# A nanobody against a Nocardia otitidiscaviarum tautomerase

Target, a tautomerase enzyme from Nocardia otitidiscaviarum: MGHPGSQYYNPDLRPDEIDTLLRTNYLLVQASRAALGLISSEIVGMAVEPRPGAIVIHVAATRETPALAEDLDDIVSDLHASLSGGPEQNSVIITRVHRGWPDATWHSGSYAPFYIAKPDDD

Starting binder, a 119-residue nanobody (VHH): EVQLQESGGGLVQAGGSLRLSCAASGRILSNGMLGWFRQAPGKEREFVAEILWSADLPYYADSVKGRFTISRDNAKNTVYLQMNSLKPEDTAVYYCAAINGYRGEYQYWGQGTQVTVSS

Modelled complex:
């Protein structure tokens, strides 16, 4: 059984950079799947920020509503379930809601975005 | 509503240590976070460290890793910042801050405590 993704590594990456990339890509897939069907129109961005022992799910939202809170609880529950039996099964999942649209820090920091809404034309 | 009060600032020589305390009053949810920020004169406020209220799960700015330790005492509703190997560059007003609930930005701030590190 070959190691998935070995042919996709940038050959200039150091081993610690590869480990970070592998963890981030794993969490991106799991978080994206957990959010399926739960991204309401108020959500305009979502990102994963891996931390030691924790996974931060960043949500950019134009409004903060009780329905949004329920959707985030559901996303966290689905993510917990998908992580069960894997390398992140004991990681703490933290949610953070940011009012407004994603800004430049979503692309230049430790965030790994997996959803950004297309702005309306009007 | 959460109110925060810092203490423990002062004057210390380079290489020395200080321990800051932040007493929180009011209701803090289990998904909340307490943190420390600092602001030197003429500079923007910068992140130092934070800790998840319900767990011993700290996170640090690169500039303080290995020198500063954040910890909590949930029974006393208090967060601490142990600052070791202090440098003159650590001179700033240190602010305690909190996120209560799902917010991504810190909502509650203390008044600040001055830390001055002399060479």
């Amino acid at each position: 059984m070959g190691h998935p993704g070995s042919q996709y590594y940038n050959p200039d990456l150091r081993p610690d950079e590869i480990d970070t990339l592998l963890r981030t890509n794993y969490l991106l897939v799991q978080a994206s799947r957990a959010a399926l069907g739960l991204i309401s129109s108020e959500i305009v961005g979502m990102a994963v920020e891996p931390r030691p022992g924790a996974i931060v799910i960043h949500v950019a939202a134009t409004r903060e509503t009780p329905a949004l809170a329920e959707d985030l609880d559901d996303i966290v529950s689905d993510l917990h379930a998908s992580l069960s039996g894997g390398p992140e099964q004991n990681s703490v999942i933290i949610t953070r809601v940011h009012r407004g649209w994603p800004d430049a820090t979503w692309h230049s920091g430790s965030y790994a975005p997996f959803y950004i809404a297309k702005p309306d034309d009007d | 509503e959460v109110q925060l009060q810092e203490s423990g600032g002062g004057l210390v020589q380079a290489g020395g240590s200080l321990r800051l305390s932040c007493a929180a009053s009011g209701r803090i949810l289990s998904n909340g976070m307490l943190g420390w920020f600092r602001q030197a004169p003429g500079k923007e406020r910068e992140f130092v460290a934070e800790i998840l209220w319900s767990a011993d799960l700290p996170y640090y700015a690169d500039s303080v890793k290995g020198r500063f330790t954040i910890s909590r005492d949930n029974a006393k509703n208090t967060v601490y910042l142990q600052m070791n190997s202090l440098k003159p560059e650590d001179t700033a007003v240190y602010y305690c801050a909190a996120i209560n609930g799902y917010r991504g930005e810190y909502q509650y701030w203390g008044q600040g405590t001055q830390v001055t590190v002399s060479s």

The site centred on the target's V92–H98 strand, flanked by strand residues E49, R51 and A54, loop residues P52, G53, E64 and T65, and helical A69. At the start, the binder's CDR1 met target R96, CDR2 covered target R51, A54, V92 and I94, and CDR3 paired with the backbone of target V97 while reaching E64 and D73.

All structures and binding effects here were inferred by computation, not observed. Numbering is sequential along each chain, without an antibody scheme. Each mutant was built on the running best, and its swaps were carried forward only where stated.

## CDR2 and CDR3 along the central strand

Relative to the starting binder, L52→W greatly weakened the predicted association with the target. Binder L52 had packed against target I94, and the mutant could not be placed with confidence. Tryptophan's double ring was perhaps too bulky for this spot on the strand.

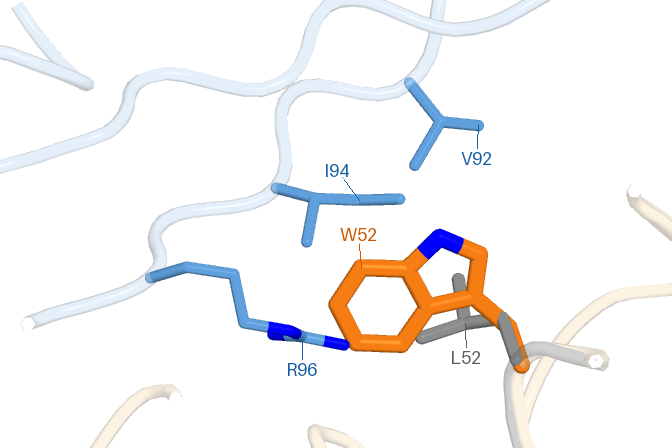
L52→W laid onto the earlier pose near target V92, I94 and R96, with the old side chain gray, the new one orange and target residues blue. Dashes in these pictures mark polar contacts in a single prediction; the discussion ignores those that don't recur across predictions.

The computed interaction between the target and the G101→V mutant suffered. Binder G101 had only grazed target R96, and valine left no reliable binding geometry. The loop may need glycine's backbone freedom here, since so faint a contact explains little.

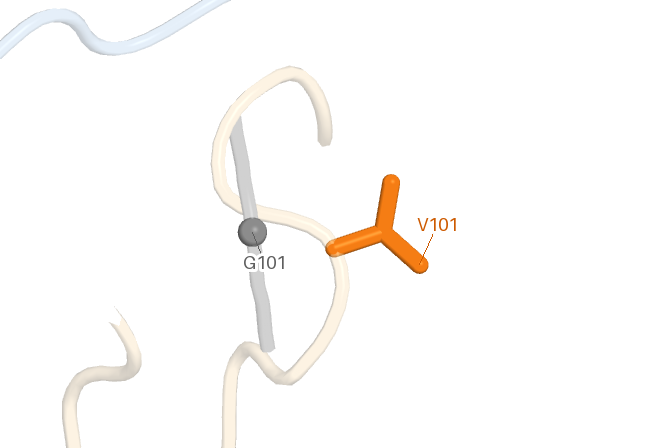
G101→V, with no target residue close enough to be drawn.

When introduced into this binder, G104→Q severely impaired predicted binding. Binder G104 had formed a backbone-to-backbone hydrogen bond with target V97, and no dependable complex emerged with glutamine. A long side chain may be hard to accommodate where two backbones come so close.

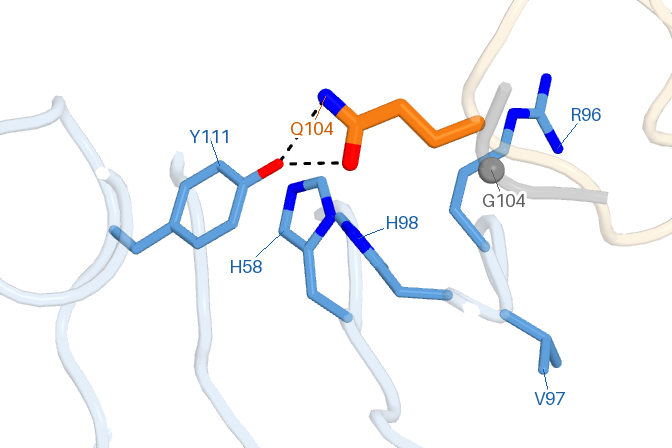
G104→Q with target H58, R96, V97, H98 and Y111.

Introducing L57→V raised the binder's predicted affinity, and this mutant became the running best. Leucine had lain against target A54 and V92, while valine packed on V92 alone. The gain thus came without added contacts, and the shorter hydrophobic side chain may simply have fitted more easily.

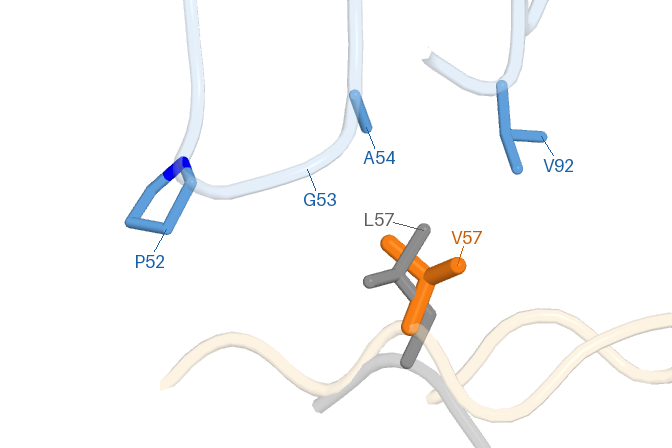
L57→V with target P52, G53, A54 and V92.

Relative to the running best, G104→A strengthened the modelled association and was carried forward. Alanine preserved the backbone bond to target V97 and added packing against target R96 and H98, while the backbone of binder G101 gained a hydrogen bond to R96. A methyl group seemed small enough to fill space without disturbing the backbone pairing.

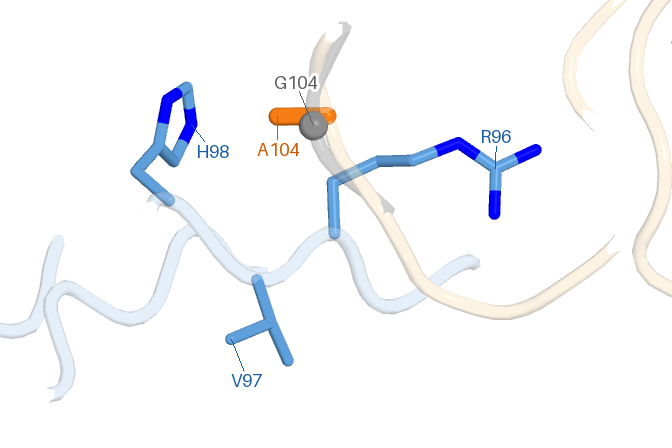
G104→A with target R96, V97 and H98.

## The flank at target R51 and the strand at R96

The predicted interaction between the target and the Y59→F mutant suffered badly. Both rings packed against target R51, but the hydrogen bond from binder G101 to target R96 disappeared. Only a hydroxyl had been removed, so it may have helped position the binder, although the contacts do not show how.

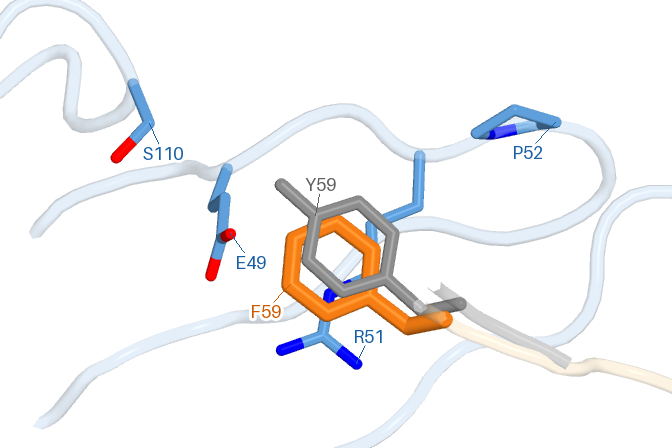
Y59→F with target E49, R51, P52 and S110.

When introduced together, A55→L/I99→M/A104→L sharply impaired computed binding. Binder A55 and I99 had been in only marginal contact with target V92 and R96, respectively, whereas A104 sat against the strand. The mutant had no credible placement. Crowding at 104 was plausible, but the three swaps could not be separated.

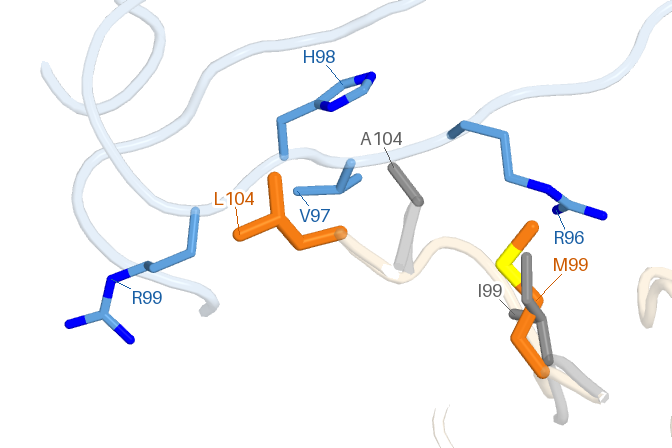
A104→L and I99→M laid onto the earlier pose, with target R96, V97, H98 and R99.

Introducing Y59→V lowered the expected affinity by a large margin. The tyrosine had rested on target R51, and with valine the binding mode became uncertain. An aromatic face suits arginine's flat, charged end, but since phenylalanine had also fared poorly, both ring and hydroxyl appeared to matter.

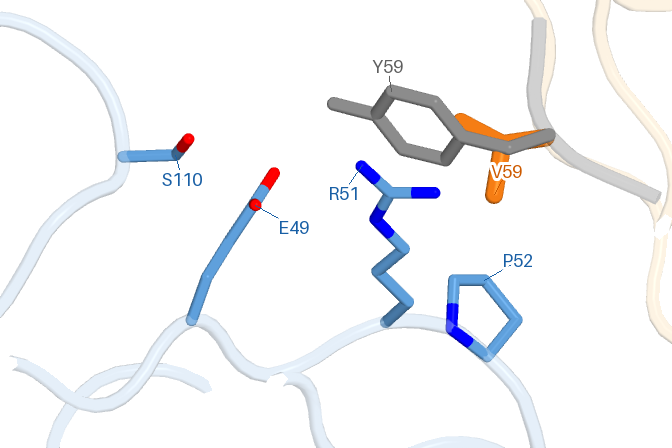
Y59→V with target E49, R51, P52 and S110.

Relative to the running best, E50→Y greatly weakened the predicted association. Binder E50 had formed a salt bridge with target R51, and the mutant found no trustworthy position on the target. Replacing the arginine's counter-charge with a bulky neutral ring probably accounted for this.

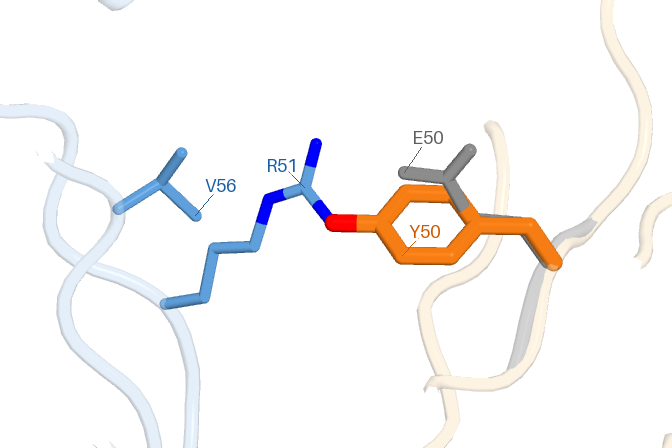
E50→Y laid onto the earlier pose, with target R51 and V56.

## The three CDRs around target V92–H98

The modelled interaction between the target and the M33→Q/L52→Y/R103→S mutant benefited, and it became the running best. Binder Q33 packed on target R96 as methionine had, and added a hydrogen bond to it. Binder Y52 covered target V92 as well as I94. Binder S103 gave up arginine's salt bridge with target E64 and merely brushed R96 and V97.

Elsewhere, binder A55, V57 and Y102 gained packing against target V92, G53 and A69, respectively. An amide suits an arginine partner, and a single ring may span two hydrophobic residues where tryptophan would not fit, but no swap could be credited individually.

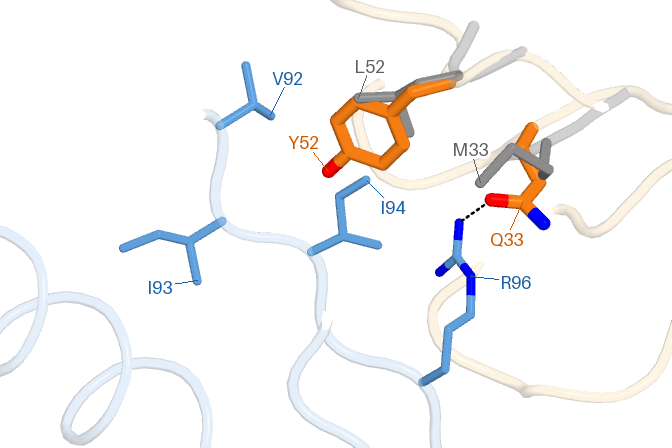
L52→Y and M33→Q with target V92, I93, I94 and R96.

When introduced into this binder, L29→R/Q33→M/Y102→D had essentially no effect on predicted binding, and the running best stood. Binder position 29 made no lasting target contact with either residue. Binder M33 lost the hydrogen bond to target R96 but packed against both R96 and I94. Binder D102 retained the backbone bond to target V97 while losing tyrosine's packing on A69 and V97. The level result could have hidden opposing effects.

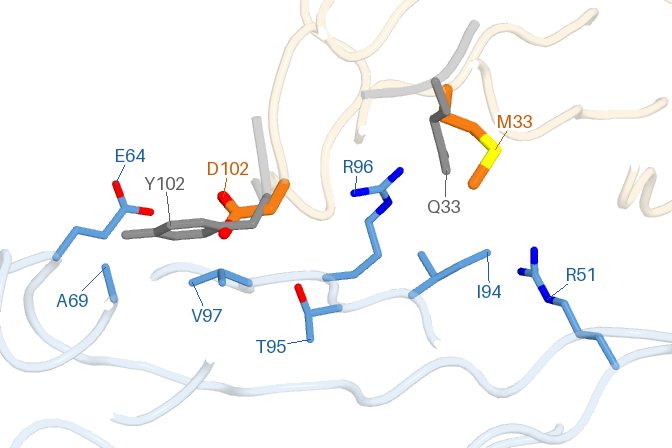
Y102→D and Q33→M with target R51, E64, A69, I94, T95, R96 and V97.

Introducing Y52→Q/Y102→F/A104→E lowered the computed affinity steeply, and no convincing complex was obtained. The swaps removed the ring covering target V92 and I94, took the hydroxyl from the tyrosine lying on target A69 and V97, and put a long, charged side chain beside the backbone pairing. Any of these could have contributed.

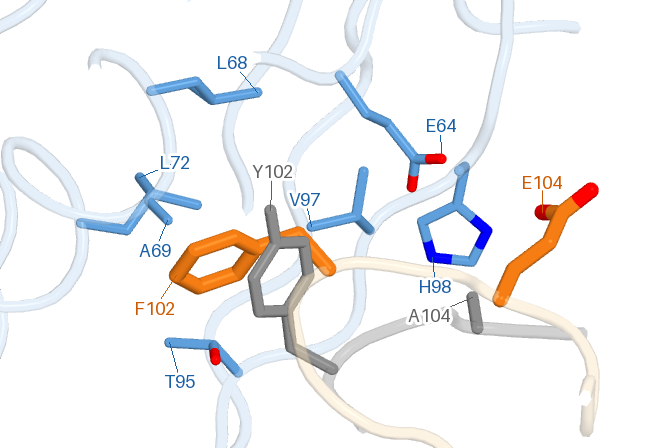
Y102→F and A104→E with target E64, L68, A69, L72, T95, V97 and H98.

## CDR3 beside target V97

Relative to the running best, Y102→D alone greatly weakened the predicted association. Aspartate held the backbone bond to target V97 and hydrogen-bonded to target T95, but the ring's packing on A69 and V97 was gone. CDR2 changed too: binder Y52 gained a hydrogen bond to target R51 and left V92, while binder V57 lost target A54 and V92.

A small acid seemed a poor substitute for a ring on this hydrophobic patch. The same swap had been tolerated alongside L29→R/Q33→M, so its cost apparently depended on context, in a way the contacts did not settle.

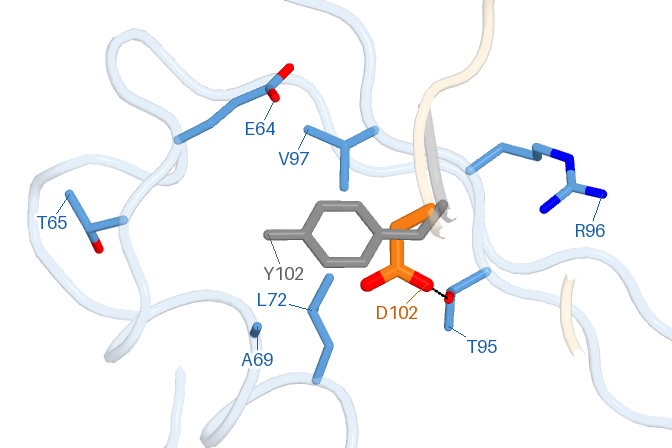
Y102→D with target E64, T65, A69, L72, T95, R96 and V97.

The computed interaction between the target and the G32→D/Y102→R/A104→L mutant suffered. Binder R102 kept the backbone bond to target V97, packed on L72, T95 and V97, hydrogen-bonded to T95 and formed a salt bridge with D73. Binder L104 packed along target R96–H98 but lacked alanine's backbone bond, and binder D32 lost glycine's faint contact with target R96.

Binder N31 gained a hydrogen bond to the backbone of target T95, and binder Y52 reached target R51 and A54. However, binder Q33 stopped packing on target R96, and binder V57 came away from target A54 and V92. The new contacts seemingly did not repay these losses, though no single swap could be blamed.

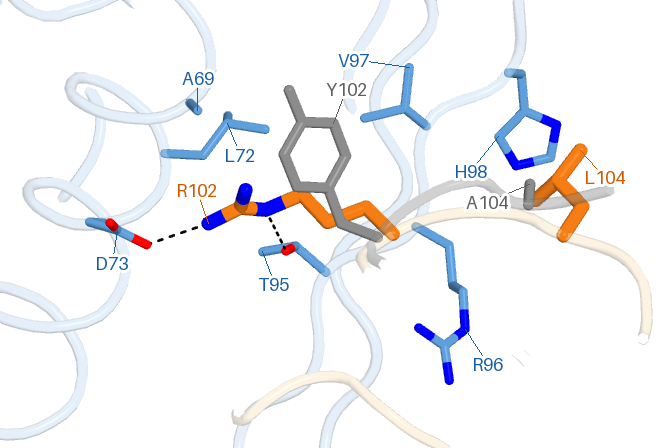
Y102→R and A104→L with target A69, L72, D73, T95, R96, V97 and H98.

When introduced into this binder, A104→I severely impaired modelled binding. The binder shifted, leaving isoleucine against target R63, E64, V97 and R99 without the backbone bond to V97. Binder N31 and Q33 lost their hold on target R96, which instead met binder E50 and Y52, the latter also packing on target T95. The branched side chain probably pried the paired backbones apart.

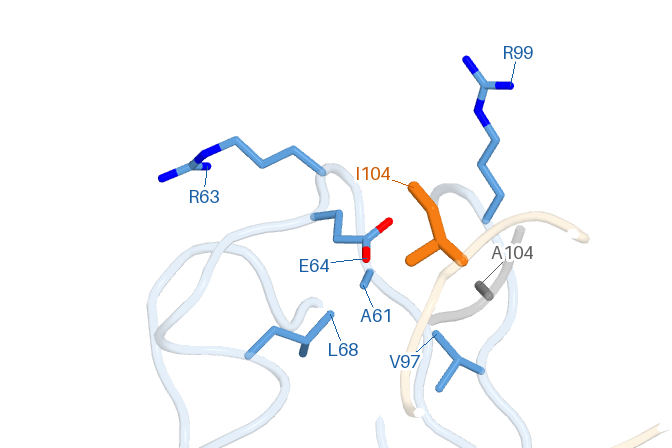
A104→I with the old binder laid onto the new pose, beside target A61, R63, E64, L68, V97 and R99.

## The assembled interface

The overall best design carried M33→Q/L52→Y/L57→V/R103→S/G104→A. It was predicted to bind far better than the starting nanobody, with a confidently modelled interface.

Its sequence: EVQLQESGGGLVQAGGSLRLSCAASGRILSNGQLGWFRQAPGKEREFVAEIYWSADVPYYADSVKGRFTISRDNAKNTVYLQMNSLKPEDTAVYYCAAINGYSAEYQYWGQGTQVTVSS

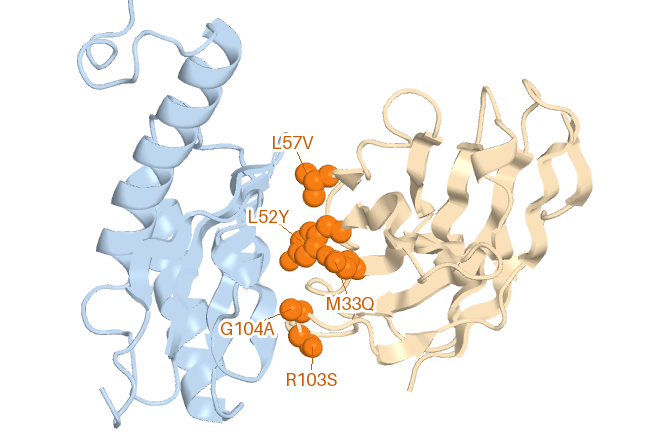
The whole final complex, with the target pale blue, the binder pale orange and side chains that differ from the start as orange spheres.

## What this target wants from a binder

The predictions favored close backbone pairing of binder positions 102 and 104 with target V97. Alanine did best at 104, and every mutant with something larger there lost ground. Tyrosine at 102 covered target A69 and V97, and glycine was preferred to valine at 101. Target R96 was held by the backbones of binder N31 and G101 and the side chains of Q33, I99 and A104, although methionine also appeared workable at 33.

In CDR2, the predictions favored glutamate at 50 and tyrosine at 59 against target R51, tyrosine at 52 over target V92 and I94, and compact hydrophobic residues, A55 and V57, beside target V92. The salt bridge to target E64 appeared dispensable. They argued against tryptophan at 52, bulk at 104, an isolated aspartate swap at 102, and removing either the charge at 50 or the hydroxyl at 59.